The target is a 2Fe-2S ferredoxin-type domain-containing protein from Marinomonas, or possibly one domain of it.

Target sequence: MSETCSVSLDGQIYPVSLGDNLLSALLRQGALVPHSCLAGACGSCKLYQPQGEALLACQQSVQHSLTLLSKPAERFTIALDRYEVTPLSDQWCKVAAHCSLSLPLGAVFRWQLDEQIGRSVSCSTTGDLLTFYFPTRFVEQLAEVRIEQGAQRAQLDISASHLLLYSAHNQVLAQDFQALMRQAGFEQSIVTCVIDMSSKPTALSFQRFDKALVLNDQPAALDELEQWLSDSRCRVAEFTFMTHSN

Starting minibinder sequence: MRKRYESADGSQDIHLVTRKDNPDMAVVFVDVDTPNGYYDRVKEMPLKDAEAFAKDVYANPDKYVRPR

Predicted complex (target, then binder):
């Protein structure tokens, strides 16, 4: 009962005890939480998580630190502005867009477009200009794309061993990214291999990689990737995938 | 349809999205990173199996994560 954690509401931090009722704990701290009953029947104590899902504060016991919002989290997504598109292949292009997000080479981020989601890999940020790979099929809808703030994952680490895996029809994309990695000093820490499920990846036999980035456009092909690598005793500590839902 | 299972501390983020060309199928994006390890996968499967899978990963991350 003496252990505390942090609940953030609209950026304001409140220390609360584990096991406390969330609404009661916030109200004791002077937080502005809408409510009309404490039983959850009316739904007026609704708070939102950054990902957009709602919870009823009066029905929650605090089990860990929380980040909450009094309004849905639309302000945690980032729009793209004034963008230019360079084709790379039938499936992928390179987009340079003005936005408030700054990402290093190889960072993976998630984007939303209507009910679609995808993951893209950053090429660079110069000032407010972010360059990244993006599916060609959605290029005409770039104005409606929203990048999720806070869901970025840095992928490249100069002290780590990296594996770049790609679908064969994404060779141009893989070559572009590999060149960027070499320019950034990753020449001796990257191995590149095409995904070909019809044969063993014997070039990777008995190797271990700290990180793998998979450049793919079809999620169905990813289900068997780990077994395919394992068949040659290739181990990867951490996978990250660039792909989209359709 | 899109469903999201996300923990408040950001250690688990799972998206389930139905295929436009075949709504009986779904793609599940899993991004789980805990002190015990990580599990990052993209899987395609029948929608009913995808919902069960996403919920199982969300409820039992230690069953899936791998040490670094």
């Amino acid at each position: 009962m003496s252990e505390t954690c942090s609940v953030s509401l609209d950026g304001q931090i409140y220390p609360v005890s584990l096991g406390d009722n969330l609404l009661s704990a916030l109200l004791r701290q002077g937080a502005l939480v809408p409510h009309s009953c404490l039983a959850g029947a009316c739904g007026s104590c609704k708070l939102y998580q950054p990902q957009g899902e709602a919870l009823l504060a009066c029905q929650q016991s605090v089990q860990h630190s929380l980040t909450l919002l009094s309004k849905p989290a639309e302000r945690f997504t980032i729009a793209l502005d004034r963008y230019e598109v360079t084709p790379l292949s039938d499936q992928w292009c390179k987009v340079a867009a003005h936005c408030s997000l700054s990402l290093p080479l190889g960072a993976v981020f998630r984007w939303q477009l209507d009910e679609q989601i995808g993951r893209s890999v950053s090429c660079s940020t110069t000032g407010d200009l972010l360059t990244f790979y993006f599916p060609t099929r959605f290029v005409e809808q770039l104005a409606e794309v929203r990048i999720e703030q806070g869901a970025q994952r840095a992928q490249l680490d100069i002290s780590a061993s990296h594996l770049l895996l790609y679908s064969a029809h994404n060779q141009v994309l893989a070559q572009d990214f590999q060149a960027l990695m070499r320019q950034a000093g990753f020449e001796q820490s990257i191995v590149t291999c095409v995904i070909d499920m019809s044969s063993k990846p014997t070039a990777l036999s008995f190797q271990r990689f700290d990180k793998a980035l998979v450049l793919n456009d079809q999620p169905a092909a990813l289900d068997e990737l780990e077994q395919w690598l394992s068949d040659s005793r290739c181990r990867v500590a951490e996978f990250t995938f660039m792909t989209h839902s359709n | 349809m899109r469903k999201r299972y996300e923990s408040a501390d950001g250690s688990q983020d799972i998206h389930l999205v139905t295929r436009k060309d075949n709504p009986d199928m779904a793609v599940v994006f899993v991004d789980v990173d805990t002190p015990n390890g990580y599990y990052d996968r993209v899987k395609e499967m029948p929608l009913k199996d995808a919902e069960a899978f996403a919920k199982d990963v969300y409820a039992n991350p230690d069953k899936y994560v791998r040490p670094r």

Every structure and binding outcome here is a computed prediction, and none has been measured.

## Position 44

What happens when the binder's glutamate 44 is changed to aspartate? Glu44 lies in the fourth strand, against the target's Ala220. The mutation is predicted to impair binding, and the model cannot place the variant reliably. The charge is unchanged, so shorter reach may be the cause. The starting sequence remains the working design.

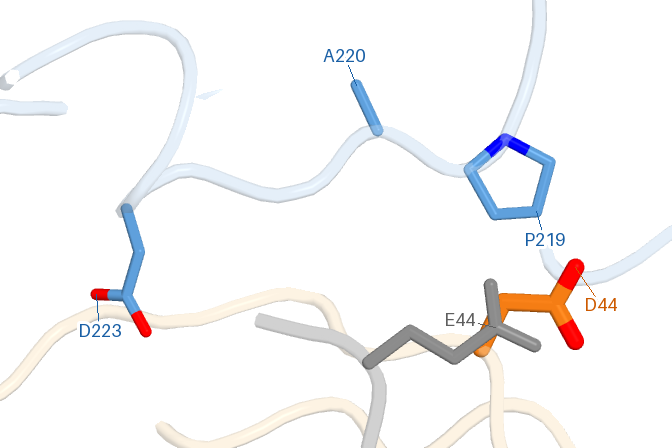
Glutamate 44 to aspartate near the target's Pro219, Ala220 and Asp223, with the old side chain gray, the new one orange and target residues blue. Each close-up shows one of several predicted models, with close polar atoms joined by dashes; a bond that most other predictions lack is treated as absent in the text.

## Positions 2, 4 and 7

How does the binder respond to arginine 2 to aspartate, arginine 4 to glutamine and serine 7 to threonine? In the first strand, Arg2 hydrogen-bonds to the target's Gln112 and touches Ile117, while Arg4 forms a salt bridge with Glu148, close to Arg110. Ser7, in a loop, has no steady contact.

This variant scores below the working design, and its pose is uncertain. Losing two positive charges on the strand facing the target's Glu148 could explain this.

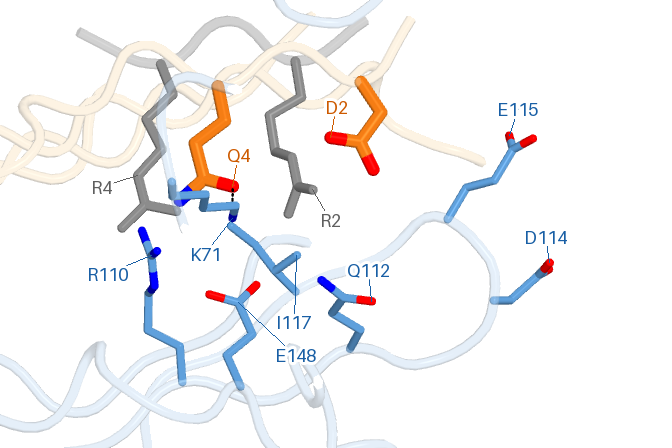
Arginine 4 to glutamine and arginine 2 to aspartate, with the target's Arg110, Gln112, Ile117 and Glu148.

## Positions 2, 4 and 15

What about arginine 2 to asparagine, arginine 4 to lysine and histidine 15 to glutamate? The arginines reach the target's Gln112, Ile117 and Glu148, and second-strand His15 rests against its Arg110 and Ile117. By the model, binding becomes far less likely, with no dependable pose. Lysine preserves one charge, but the strand still loses the other, and a new acid beside the target's nonpolar Ile117 may add to the cost.

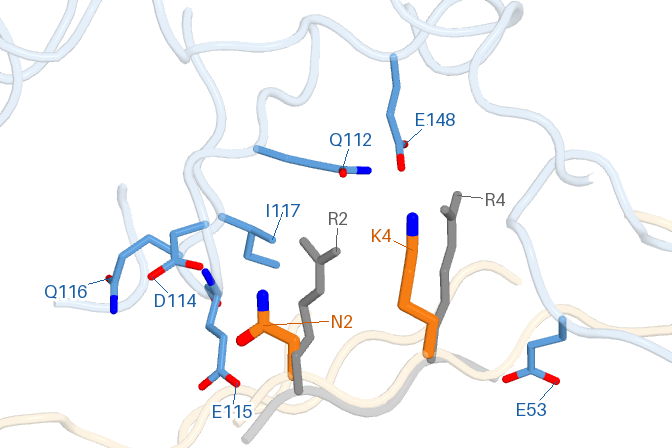
Arginine 4 to lysine and arginine 2 to asparagine, overlaid on the earlier pose near the target's Gln112, Ile117 and Glu148.

## Position 20

What does lysine 20 to threonine do? This binder loop residue only grazes the target's Gln116 and Asn246. The mutation is predicted to impair binding severely, and no convincing placement emerges. Such light contacts do not explain the result.

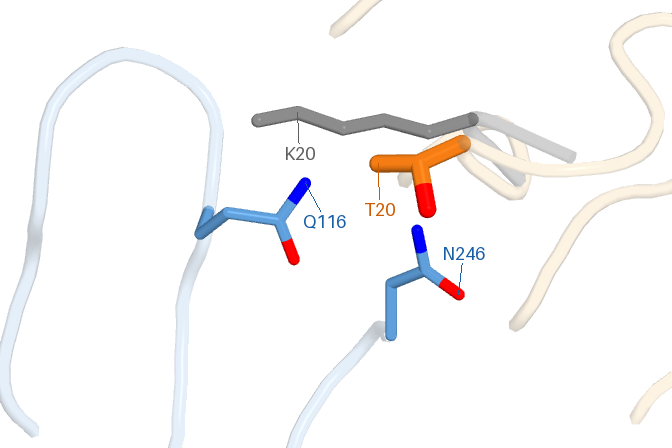
Lysine 20 to threonine, overlaid on the earlier pose beside the target's Gln116 and Asn246.

## Position 13

What follows from changing aspartate 13 to asparagine? In the binder's second strand, Asp13 forms a salt bridge with the target's Arg110, though it also lies near the like-charged Glu148. The variant scores below the working design and cannot be positioned with confidence. Asparagine has nearly the same shape without the charge, which suggests that attraction to Arg110 outweighs repulsion from Glu148.

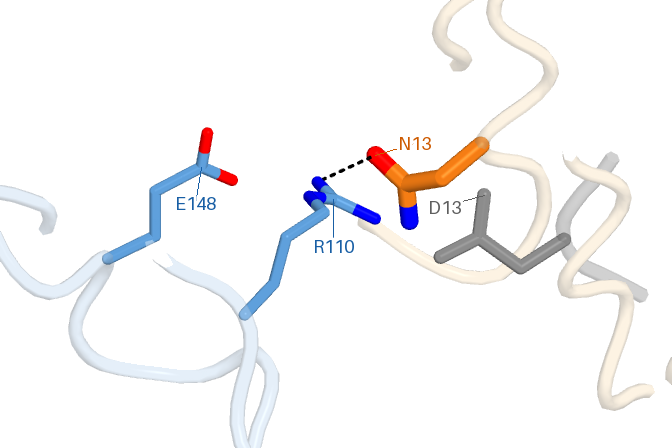
Aspartate 13 to asparagine, with the target's Arg110 and Glu148.

## Positions 1, 2 and 19

How do methionine 1 to tryptophan, arginine 2 to lysine and arginine 19 to glutamine fare together? The binder's Met1 makes a backbone hydrogen bond with the target's Glu115, Arg2 meets Gln112 and Ile117, and loop residue Arg19 brushes Ser245 and Asn246.

The model finds this variant much less likely to bind and leaves its pose unresolved. Lysine may not reproduce arginine's hydrogen bonding, although either of the other mutations could be responsible.

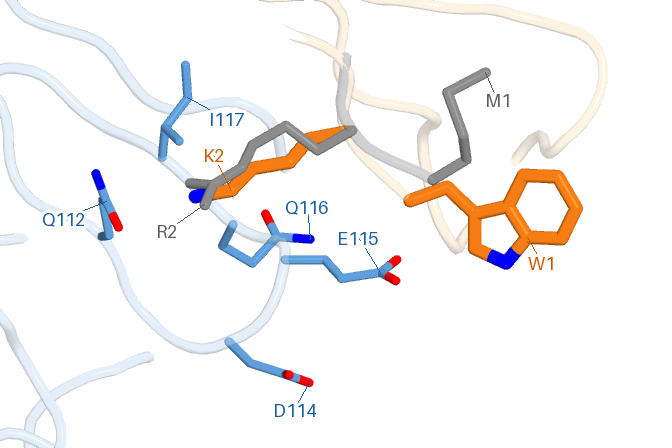
Arginine 2 to lysine and methionine 1 to tryptophan, overlaid on the earlier pose near the target's Gln112, Glu115 and Ile117.

## Positions 6, 19 and 38

What is the effect of glutamate 6 to methionine, arginine 19 to glutamine and tyrosine 38 to tryptophan? The binder's Glu6 has no steady partner, and Arg19 skims the target's Ser245 and Asn246. Fourth-strand Tyr38 lies against the target's Ala237 and Glu238 and hydrogen-bonds to the backbone from Ala237 to Phe239.

The combination scores far below the working design, without a trustworthy pose. A bulkier, rigid ring might fit poorly here, but the Arg19 mutation, shared with the previous variant, is also a candidate.

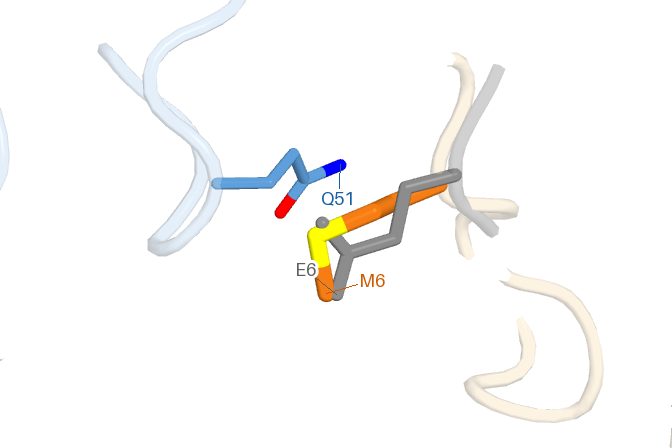
Glutamate 6 to methionine, overlaid on the earlier pose near the target's Gln51.

## Positions 15, 17 and 27

What comes of histidine 15 to glutamate, valine 17 to asparagine and valine 27 to isoleucine? The binder's His15 and Val17 both touch the target's Ile117, as well as Arg110 and Ser245 respectively. Third-strand Val27 sits against the target's Pro219.

Predicted binding is sharply impaired, and the model settles on no clear arrangement. Surrounding the target's Ile117 with an acid and an amide may weaken a hydrophobic contact, though no mutation is isolated.

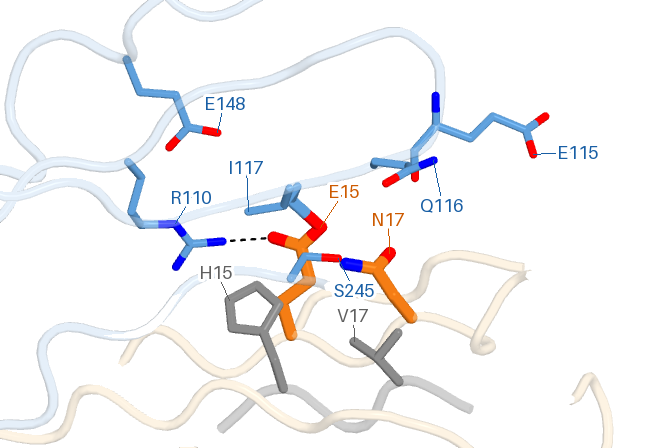
Histidine 15 to glutamate and valine 17 to asparagine, with the target's Arg110, Ile117 and Ser245.

## Positions 8, 29 and 41

How does the design take alanine 8 to glycine, phenylalanine 29 to leucine and arginine 41 to tyrosine? The binder's Ala8 is a loop residue with no lasting contact. Third-strand Phe29 nestles among the target's Ile117, Thr243, His244 and Ser245, and fourth-strand Arg41 forms a salt bridge with its Glu226.

Binding is far less likely by the model, and the pose is in doubt. Leucine covers less surface than phenylalanine and tyrosine cannot form the salt bridge, so two anchors may weaken at once.

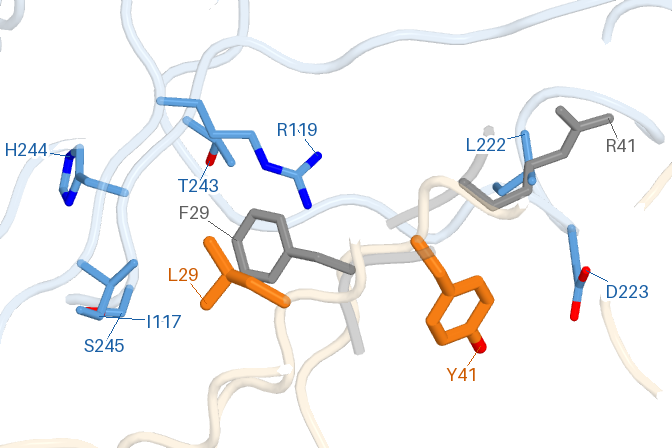
Phenylalanine 29 to leucine and arginine 41 to tyrosine, with the target's Ile117, Leu222, Thr243 and His244.

## Positions 15, 38 and 44

What happens with histidine 15 to asparagine, tyrosine 38 to arginine and glutamate 44 to aspartate? The binder's His15 touches the target's Arg110 and Ile117, Tyr38 lies along the backbone from Ala237 to Phe239, and Glu44 meets Ala220. These mutations are predicted to improve binding, and the variant becomes the working design.

The binder's Asn15 keeps the contact with Ile117, and Asp44 touches both Pro219 and Ala220. Arg38 gives up the backbone hydrogen bonds for a salt bridge with the target's Glu238 and contact with Arg153, despite the positive charge of Arg153 and nearby Arg119. Elsewhere, the binder's Arg2 pairs with Glu148, and its Asp33 replaces Asp40 as a partner of Arg153.

The new salt bridges may account for the gain, but no single mutation can take the credit. Asp44 alone scored below the start, so it is either offset here or dependent on the other changes.

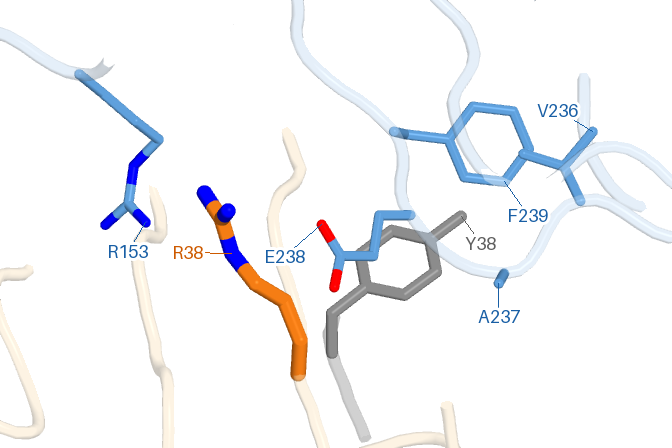
Tyrosine 38 to arginine, with the target's Arg153, Ala237, Glu238 and Phe239.

## Position 6

What does glutamate 6 to valine do? Glu6, in the binder's first strand, makes no steady contact with the target. The variant scores above the working design and takes its place.

Val6 rests against the target's Pro50 and Gln51. Valine suits a strand and offers a compact nonpolar surface to the proline ring, probably extending the interface. Methionine was tried here only alongside other mutations, so it gives no clean comparison.

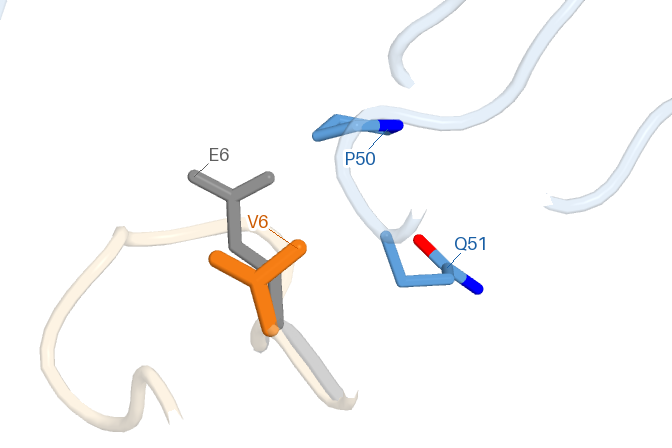
Glutamate 6 to valine beside the target's Pro50 and Gln51, with the old binder overlaid on the new pose.

## Positions 27, 41 and 44

How do valine 27 to isoleucine, arginine 41 to lysine and aspartate 44 to serine play out? The binder's Val27 touches the target's Pro219 and Ser245, Arg41 pairs with Glu226 and leans on Phe239, and Asp44 meets Pro219 and Ala220. The variant scores far below the working design.

The pose shifts. Ile27 keeps the same partners, but Lys41 loses the salt bridge, Ser44 only grazes Ala220, and Val6 leaves the target's Pro50. A loosened fourth strand is a plausible cause, although Ile27 has now appeared in two variants with large predicted losses.

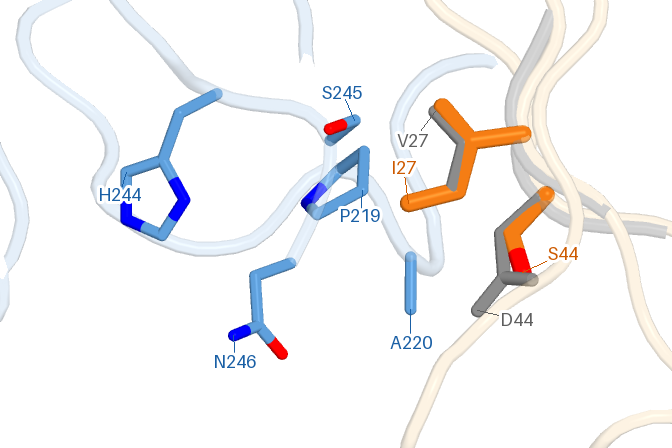
Valine 27 to isoleucine and aspartate 44 to serine near the target's Pro219, Ala220 and Ser245, with the old binder overlaid on the new pose.

## Position 13, with a ring

What results from aspartate 13 to tyrosine? In the working design, Asp13 still forms its salt bridge with the target's Arg110. The mutation is predicted to impair binding greatly.

Tyr13 makes only a backbone hydrogen bond with Arg110. The binder's Arg2 also loses the target's Ile117 and Glu148, with Arg4 taking over the latter. Together with the asparagine variant, this points to a need for negative charge at position 13.

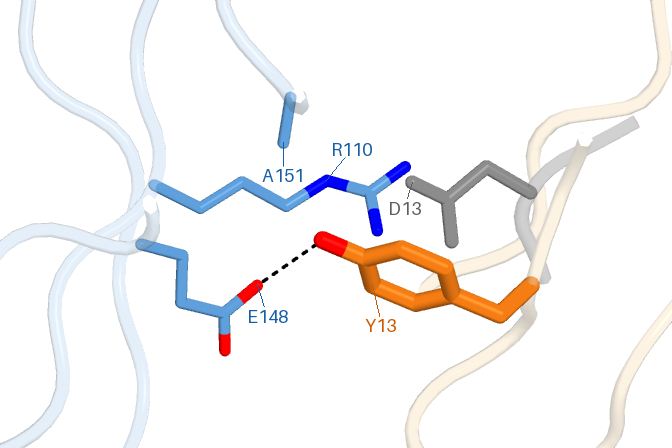
Aspartate 13 to tyrosine, with the target's Arg110, Glu148 and Ala151.

## Position 29, with an imidazole

What if phenylalanine 29 is changed to histidine? The binder's Phe29 now lies among the target's Ile117, Arg119, His244 and Ser245. The model rates the variant much less likely to bind.

His29 keeps Ile117 and hydrogen-bonds to Ser245, but loses Arg119 and His244. That bond apparently cannot make up for the broad contact of a larger, nonpolar ring.

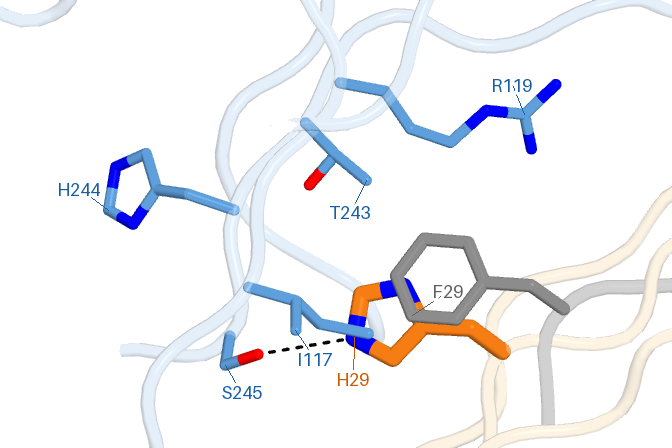
Phenylalanine 29 to histidine, with the target's Ile117, Arg119, His244 and Ser245.

## Position 29, with an acid

And what of phenylalanine 29 to glutamate? The binder's ring again starts against the target's Ile117, Arg119, His244 and Ser245. This variant scores far below the working design and has no reliable pose. Although the target's Arg119 is close, a charge is probably costly to bury beside Ile117. All three replacements tried suggest that this site prefers a large hydrophobic ring.

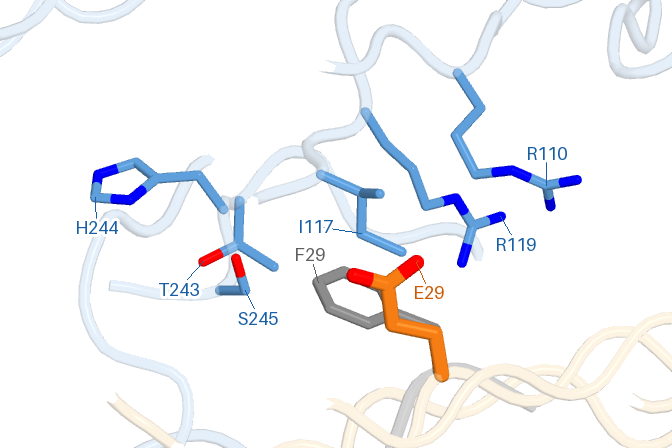
Phenylalanine 29 to glutamate, overlaid on the earlier pose among the target's Ile117, Arg119, His244 and Ser245.

## What the target asks of a binder

The best design carries glutamate 6 to valine, histidine 15 to asparagine, tyrosine 38 to arginine and glutamate 44 to aspartate. It scores far above the start, and its interface is predicted with confidence.

Final sequence: MRKRYVSADGSQDINLVTRKDNPDMAVVFVDVDTPNGRYDRVKDMPLKDAEAFAKDVYANPDKYVRPR

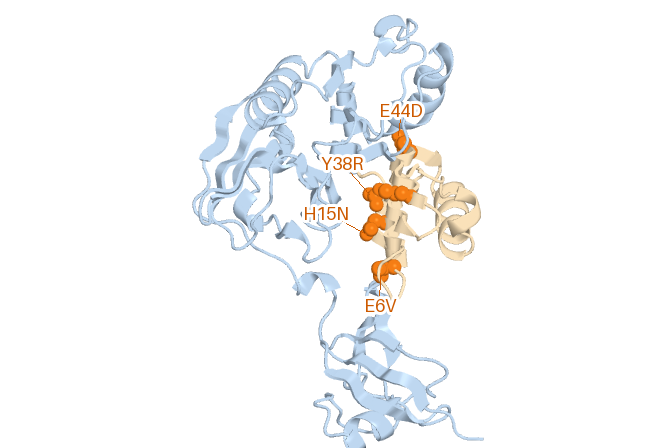
The final complex, with the target pale blue, the binder pale orange and side chains that differ from the start as orange spheres.

The predictions favor a nonpolar center, with the binder's Phe29 and Val17 against the target's Ile117, and Val27 and Val42 against its Pro219. Val42, never varied, also meets Leu222, Phe241 and Thr243. Val6 adds a small hydrophobic contact at the target's Pro50.

Around this center, they favor matched charges. The binder's Asp13 pairs with the target's Arg110, Asp40 with Arg119, and Asp31 and Asp33 with Arg153. Its Arg2 pairs with Glu148, Arg41 and Arg66 with Glu226, and Arg38 and Arg68 with Glu238. Of these, only Asp13 was tested alone.

The clearest changes to avoid are a polar or charged residue at binder position 29, loss of the acid at 13 and, for unexplained reasons, threonine at 20. Combined mutations give weaker grounds for keeping Arg2 and Arg41, and Asp44 is supported only in the company of Asn15 and Arg38.